Side-chain swaps in a nanobody directed at an ArnR1-like protein

The target is an ArnR1-like winged helix-turn-helix domain-containing protein from Nitrososphaeria, with this sequence (possibly a single domain): MADRRRFSVEYTMFSILEYMNALRQPVSKYHITTKVPGISSQRPDRISQIVDMLEKNGYVEALQTANVTYYQISQKGRDAYNRWIKEFLDFMRSL

The binder is a nanobody, numbered sequentially along its chain, which starts as: EVQLVESGGGLVQAGGSLRLSCVASGITLGDNLLAWYRQPPGNERDWVATIVGDKTRYADSVKGRFTVSRDNAKNTLYLQMNSLEPEDTATYYCWDDENKIWGQGTLVTVSS

In silico complex, binder last:
Amino acid sequence: MADRRRFSVEYTMFSILEYMNALRQPVSKYHITTKVPGISSQRPDRISQIVDMLEKNGYVEALQTANVTYYQISQKGRDAYNRWIKEFLDFMRSL
Amino acid sequence: EVQLVESGGGLVQAGGSLRLSCVASGITLGDNLLAWYRQPPGNERDWVATIVGDKTRYADSVKGRFTVSRDNAKNTLYLQMNSLEPEDTATYYCWDDENKIWGQGTLVTVSS
């Protein structure tokens, strides 16, 4: 049985934010569903729903052109990612 | 039929300035995501700057020295490069993300 916990919502959100925090330019949703390491084997509609949740809550922002919606990490998203990393590293050091 | 053509490259002394142009034909640039990349001799193509709608982003190495802009009346993307350094020597390419096309490149050489 495939381990569904490797694809938890938390893992997927963290992976998306980590990837987008390192991005040079905004990307399409298709790019996110196909290029984010470690999650690209998940169903694209699941990844899409998580991107929508991140955008609705202000962690990513949408940039609309006439034909394409692009996404980039917001400052709120960058701050959230940085707090997670700091707390994760503090936890790892405590072991 | 559809193409992007860069121009404005050349030889310039360190500290100098150049303005690159990328003229589109067969397509309208509009508010598309457009970008400048550069390929230093013997190296990979590196991102320089992006414009999408009215928003711009820059690589850390060029921030404050380079400015990307577009003129929709001329269907042209620009890169203003100031305070040039020898490390800016590269072939510069424009990219239209919506149409998935590259220009042919224009060579910039910065001498010390």
């Amino acid at each position: 049985m495939a381990d569904r916990r490797r694809f938890s919502v938390e893992y997927t959100m963290f992976s998306i934010l980590e990837y987008m925090n390192a991005l040079r330019q905004p990307v399409s949703k298709y790019h996110i569903t196909t290029k984010v390491p470690g999650i690209s084997s998940q169903r694209p509609d699941r990844i899409s729903q998580i991107v929508d949740m991140l955008e609705k809550n202000g962690y990513v922002e949408a940039l609309q052109t006439a034909n394409v919606t692009y996404y980039q990490i917001s400052q709120k998203g960058r701050d959230a990612y940085n707090r997670w990393i700091k707390e994760f590293l503090d936890f790892m050091r405590s072991l | 039929e559809v193409q992007l053509v860069e121009s404005g490259g050349g030889l310039v002394q360190a500290g100098g300035s150049l303005r690159l142009s990328c003229v589109a034909s067969g397509i309208t640039l509009g508010d598309n995501l457009l970008a400048w990349y550069r390929q230093p001799p013997g190296n990979e193509r590196d991102w320089v700057a992006t414009i999408v709608g009215d928003k711009t982003r820059y690589a850390d190495s060029v921030k404050g020295r380079f400015t990307v802009s577009r003129d929709n009346a001329k269907n042209t993307l620009y890169l203003q490069m100031n305070s040039l350094e020898p490390e800016d020597t590269a072939t510069y390419y424009c990219w239209d993300d919506e149409n998935k096309i590259w220009g042919q490149g224009t060579l910039v050489t910065v001498s010390s």

The target site comprises loop residues Arg24, Gln25, Pro26, Thr65 and Asn67 and strand residues Leu63, Gln64, Val68, Tyr70 and Gln72. The nanobody meets it with all three complementarity-determining regions (CDRs) and part of its framework. Every structure and outcome here is computed, and none is measured. Each mutant is compared with the parent sequence, meaning the best design so far.

1. Modelling of proline in place of CDR3 Asp97 places the mutant far below the parent sequence. The aspartate hydrogen-bonds to target Tyr70 and rests against it, whereas the mutant has no reliable pose. Proline cannot make that side-chain bond and may also distort the loop.

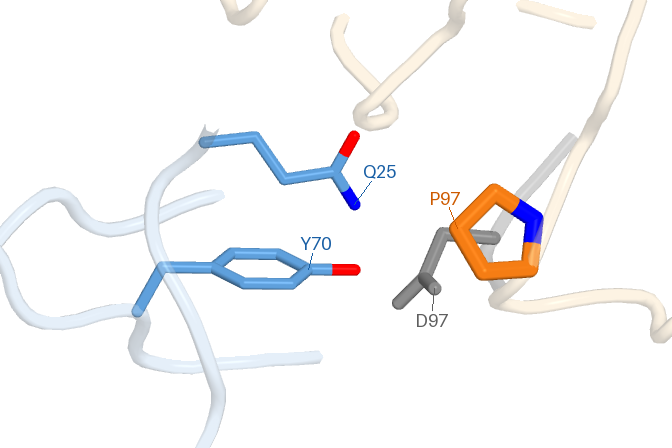
Proline in place of Asp97, overlaid on the parent pose near target Gln25 and Tyr70, with the old side chain gray, the new one orange and target residues blue. Dashes in these pictures mark polar contacts in a single prediction; some don't hold up in repeat predictions, and the text doesn't count them.

2. Relative to the parent sequence, isoleucine in place of both Leu29 (CDR1) and Gly53 (CDR2) is predicted to favor complex formation. Neither residue at position 29 contacts the target consistently. Ile53, however, lies against target Leu63, where glycine made no lasting contact. This hydrophobic pairing is a plausible cause, although the swaps are not tested separately. Both are carried forward.

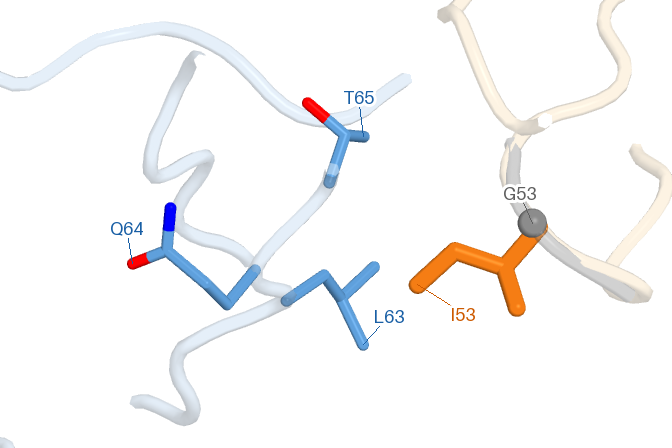
Isoleucine in place of Gly53, beside target Leu63, Gln64 and Thr65.

3. With valine in place of CDR1 Leu33, predicted affinity drops sharply. Leucine sits against the rings of target Pro26 and Tyr70, and with valine no dependable pose emerges. Shorter and branched next to the backbone, valine probably fills this space poorly.

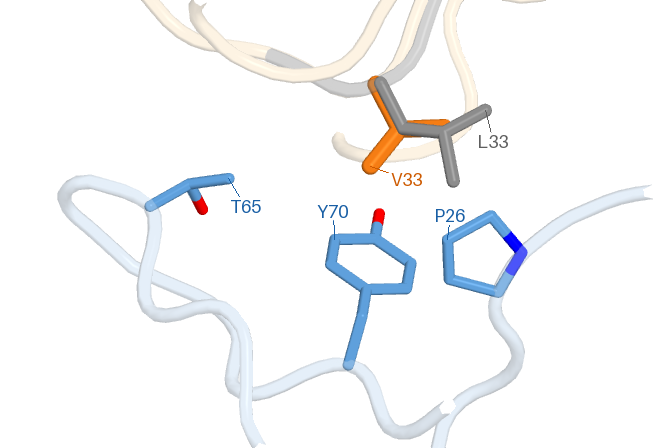
Valine in place of Leu33, overlaid on the parent pose near target Pro26, Thr65 and Tyr70.

4. Given tyrosine in place of CDR2 Arg57, the nanobody is expected to bind more strongly. Arginine only grazes target Arg24 and Gln72. Tyrosine lies across Arg24, Gln25, Pro26 and Gln72 and hydrogen-bonds to the last, while binder Trp47 gains contact with Gln25. A neutral ring with a polar tip appears to suit this patch better than another positive charge. Tyr57 joins the parent sequence.

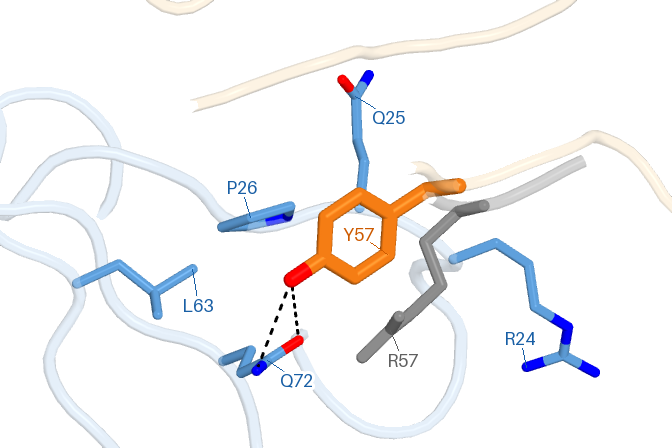
Tyrosine in place of Arg57, among target Arg24, Gln25, Pro26, Leu63 and Gln72.

5. With glutamate in place of Leu33, the modelled hold on the target loosens greatly. Leucine rests on target Tyr70 in the parent, but the mutant cannot be placed with confidence. Burying a carboxylate against an aromatic ring would mean shedding water with little compensation.

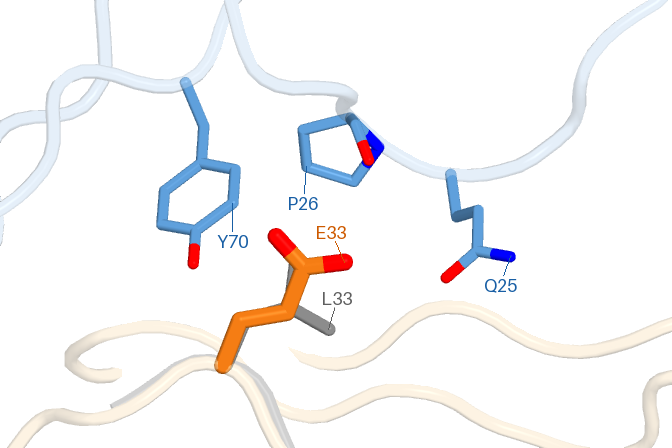
Glutamate in place of Leu33, overlaid on the parent pose near target Gln25, Pro26 and Tyr70.

6. With histidine in place of Tyr57 and tryptophan in place of Asp97, the mutant is predicted to be a far inferior binder. No credible pose remains. The swaps remove both the tyrosine that spans target residues 24–26 and Gln72 and the aspartate that bonds to target Tyr70, so this mutant cannot apportion the loss.

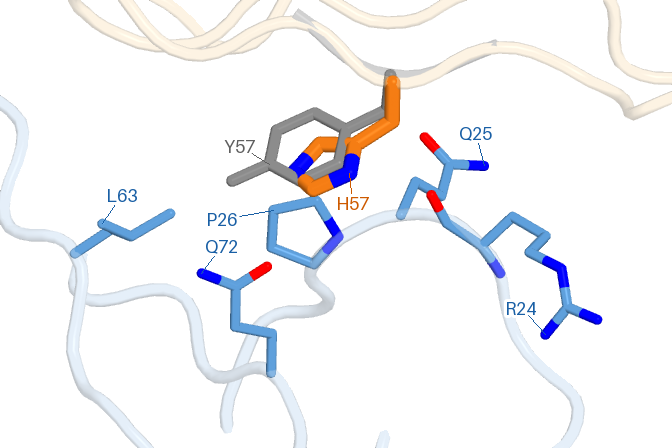
Histidine in place of Tyr57, overlaid on the parent pose near target Arg24, Gln25, Pro26, Leu63 and Gln72.

7. Modelling of asparagine in place of CDR1 Asp31, with lysine in place of Tyr57, puts the mutant below the parent sequence. Asp31 lies against target Thr65 and hydrogen-bonds to the Ala66 backbone, whereas asparagine only brushes Thr65. Lysine touches target Arg24 and bonds to the backbone of Leu23 and Arg24, but gives up the ring's other contacts and brings positive charge near target Arg78. Although binder Glu98 gains contact with Tyr70, Trp47 loses its hold on Gln25 and Asp60 its salt bridge to Arg24. Either swap may contribute.

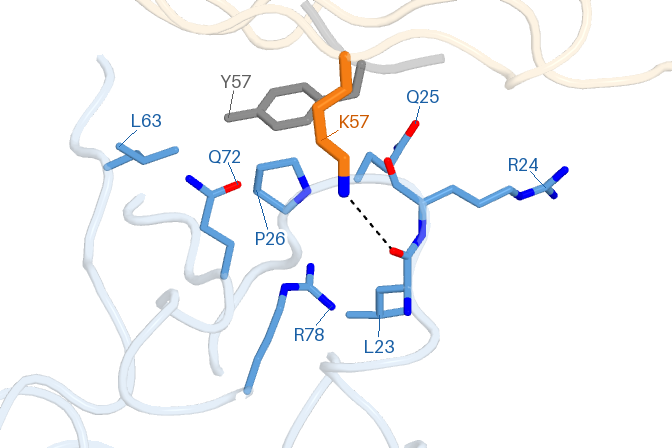
Lysine in place of Tyr57, among target Leu23, Arg24, Gln25, Pro26, Leu63, Gln72 and Arg78.

8. Relative to the parent sequence, glutamine in place of Asp31 is predicted to leave complex formation about the same. It keeps the contact with target Thr65 but not the bond to Ala66, suggesting that neither this bond nor the negative charge is essential. The parent keeps Asp31.

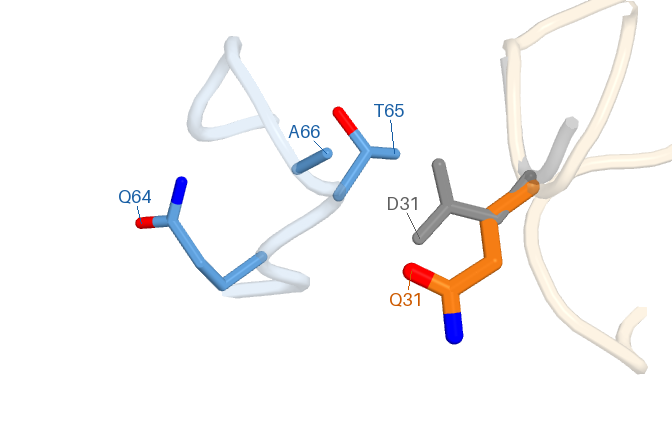
Glutamine in place of Asp31, beside target Gln64, Thr65 and Ala66.

9. With threonine in place of Asp97 and tyrosine in place of Glu98, both in CDR3, computed affinity goes down. In the parent, Asp97 bonds to target Tyr70, while Glu98 bonds to Asn67 and touches Val68. The mutant adopts another pose, in which neither new residue keeps a consistent contact. The acidic pair may help to position the nanobody.

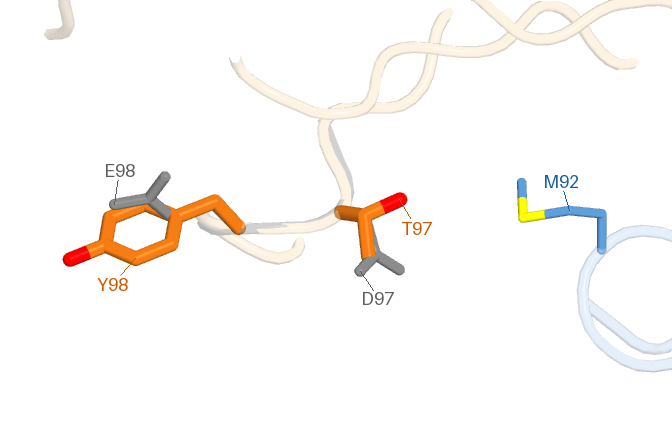
Threonine and tyrosine in place of Asp97 and Glu98, with the parent overlaid on the new pose and target Met92 drawn.

10. Given phenylalanine in place of Leu33, the nanobody is expected to bind more strongly. In the current parent, leucine touches only target Tyr70, whereas phenylalanine also reaches Pro26. Its broad, flat ring probably fits these two cyclic side chains better. Nearby, binder Glu98 gains contacts with Thr65 and Tyr70 but loses its bond to Asn67, and binder Thr50 no longer presses against Gln25. Phe33 is carried forward.

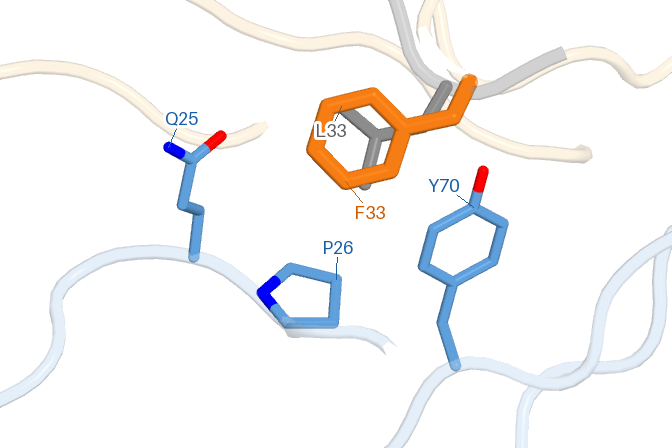
Phenylalanine in place of Leu33, beside target Gln25, Pro26 and Tyr70.

11. With leucine in place of Asp31, the modelled hold on the target loosens markedly. Aspartate rests on target Thr65, which leucine scarcely reaches. So small a change in contact does not explain the size of the loss, though a hydrophobic side chain may be ill suited to this polar spot.

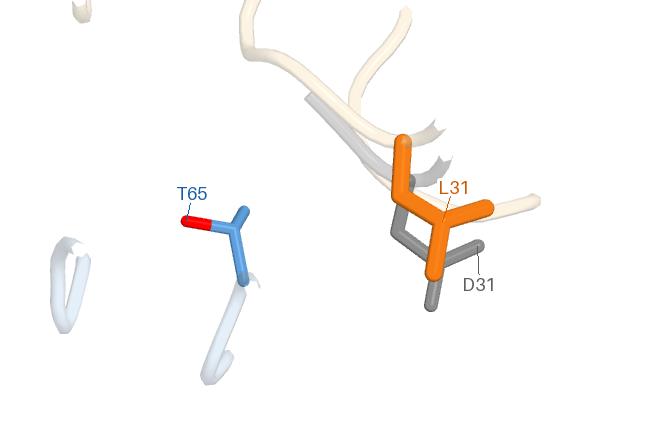
Leucine in place of Asp31, beside target Thr65.

12. With alanine in place of Tyr57 and proline in place of Glu98, the mutant is predicted to be a much inferior binder. Of the tyrosine's partners, alanine keeps only target Gln25. Glu98 bonds to target Thr65 and lies against Val68 and Tyr70, while proline merely skims Asn67, Val68 and Tyr70. New contacts from binder Val52 to Pro26 and Tyr70, and from Ile53 to Thr65, apparently cannot offset the combined losses.

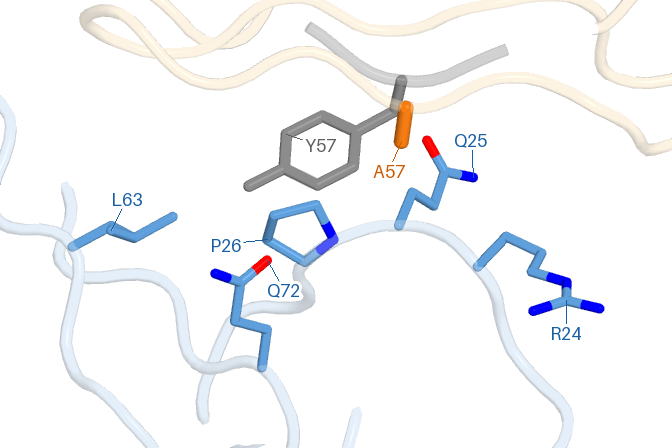
Alanine in place of Tyr57, among target Arg24, Gln25, Pro26, Leu63 and Gln72.

13. Modelling of tryptophan in place of Asp97, this time alone, places the mutant far below the parent sequence. The bond to target Tyr70 disappears, and the nanobody takes a different pose with the indole against target Phe91. As with proline, a large loss follows removal of the aspartate, suggesting that its small hydrogen-bonding side chain anchors CDR3.

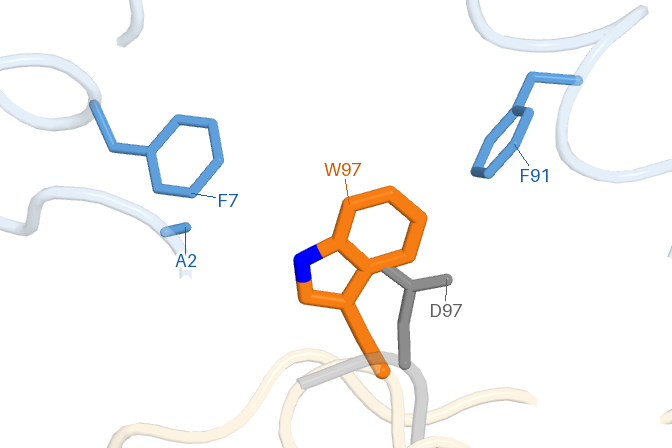
Tryptophan in place of Asp97, with the parent overlaid on the new pose near target Ala2, Phe7 and Phe91.

14. Relative to the parent sequence, glutamate in place of Asp31 is predicted to leave complex formation essentially unaffected, and it is not adopted. Contact with target Thr65 becomes marginal, just as it does with leucine. Polarity therefore seems to matter more here than close packing.

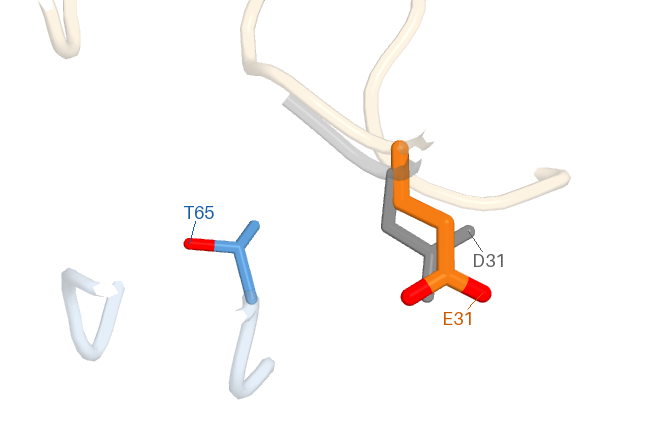
Glutamate in place of Asp31, beside target Thr65.

15. With isoleucine in place of Phe33, computed affinity goes down. The contacts with target Pro26 and Tyr70 give way to a different pose, in which isoleucine meets target Arg5 and Phe88. Like valine, it branches next to the backbone, so shape appears to matter as well as hydrophobicity.

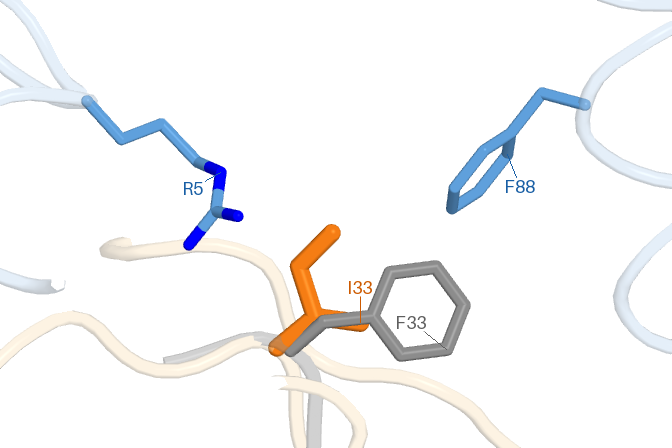
Isoleucine in place of Phe33, with the parent overlaid on the new pose near target Arg5 and Phe88.

16. Given methionine in place of Ile53 and threonine in place of Tyr57, the nanobody is expected to bind far less strongly. Methionine preserves the contacts with target Leu63 and Gln64. Threonine only grazes Arg24 and Gln25 and loses Pro26 and Gln72, although binder Val52 now touches Pro26. The missing ring is the likelier cause, but the swaps are not separated.

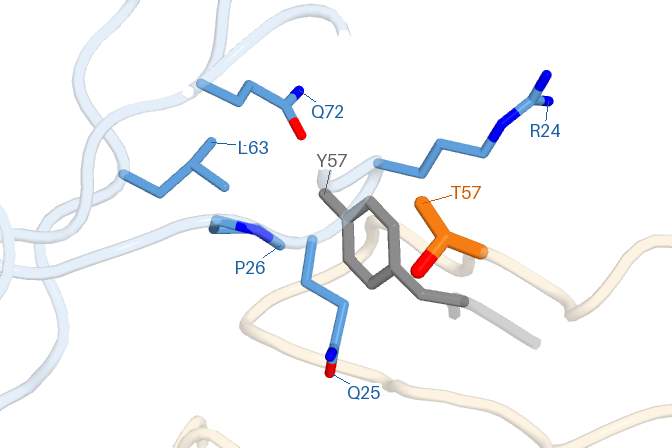
Threonine in place of Tyr57, among target Arg24, Gln25, Pro26, Leu63 and Gln72.

The best design overall is mutant 10, which differs from the start by Ile29, Phe33, Ile53 and Tyr57. It is predicted to bind far better than the starting nanobody, with moderate confidence in the modelled interface. Its sequence is: EVQLVESGGGLVQAGGSLRLSCVASGITIGDNFLAWYRQPPGNERDWVATIVIDKTYYADSVKGRFTVSRDNAKNTLYLQMNSLEPEDTATYYCWDDENKIWGQGTLVTVSS

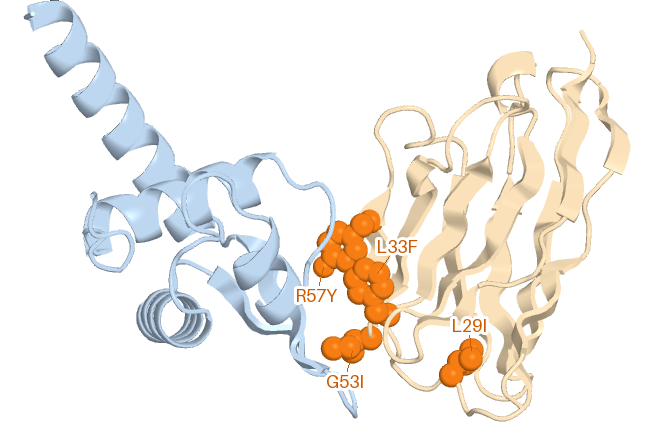
The final complex, with the target pale blue, the binder pale orange and side chains that differ from the start as orange spheres.

For this target, the predictions favor two aromatic residues on the binder: phenylalanine at 33, against target Pro26 and Tyr70, and tyrosine at 57, covering target residues 24–26 and bonding to Gln72. They also favor keeping Asp97 as the hydrogen-bond partner of Tyr70. Less directly, since neither position is varied alone, they support a hydrophobic residue at 53 against Leu63 and glutamate at 98 beside Thr65, Val68 and Tyr70. Position 31 tolerates aspartate, glutamate or glutamine. Binder Trp47 and Thr50, which bond to Gln25, Asp60, which pairs with Arg24, and Lys55, which rests on Leu63, complete the interface but remain untested.

The predictions disfavor valine, isoleucine or glutamate at 33, proline or tryptophan at 97, and leucine at 31. Small or positively charged residues at 57 also look unpromising, although apart from arginine they appear only in double mutants.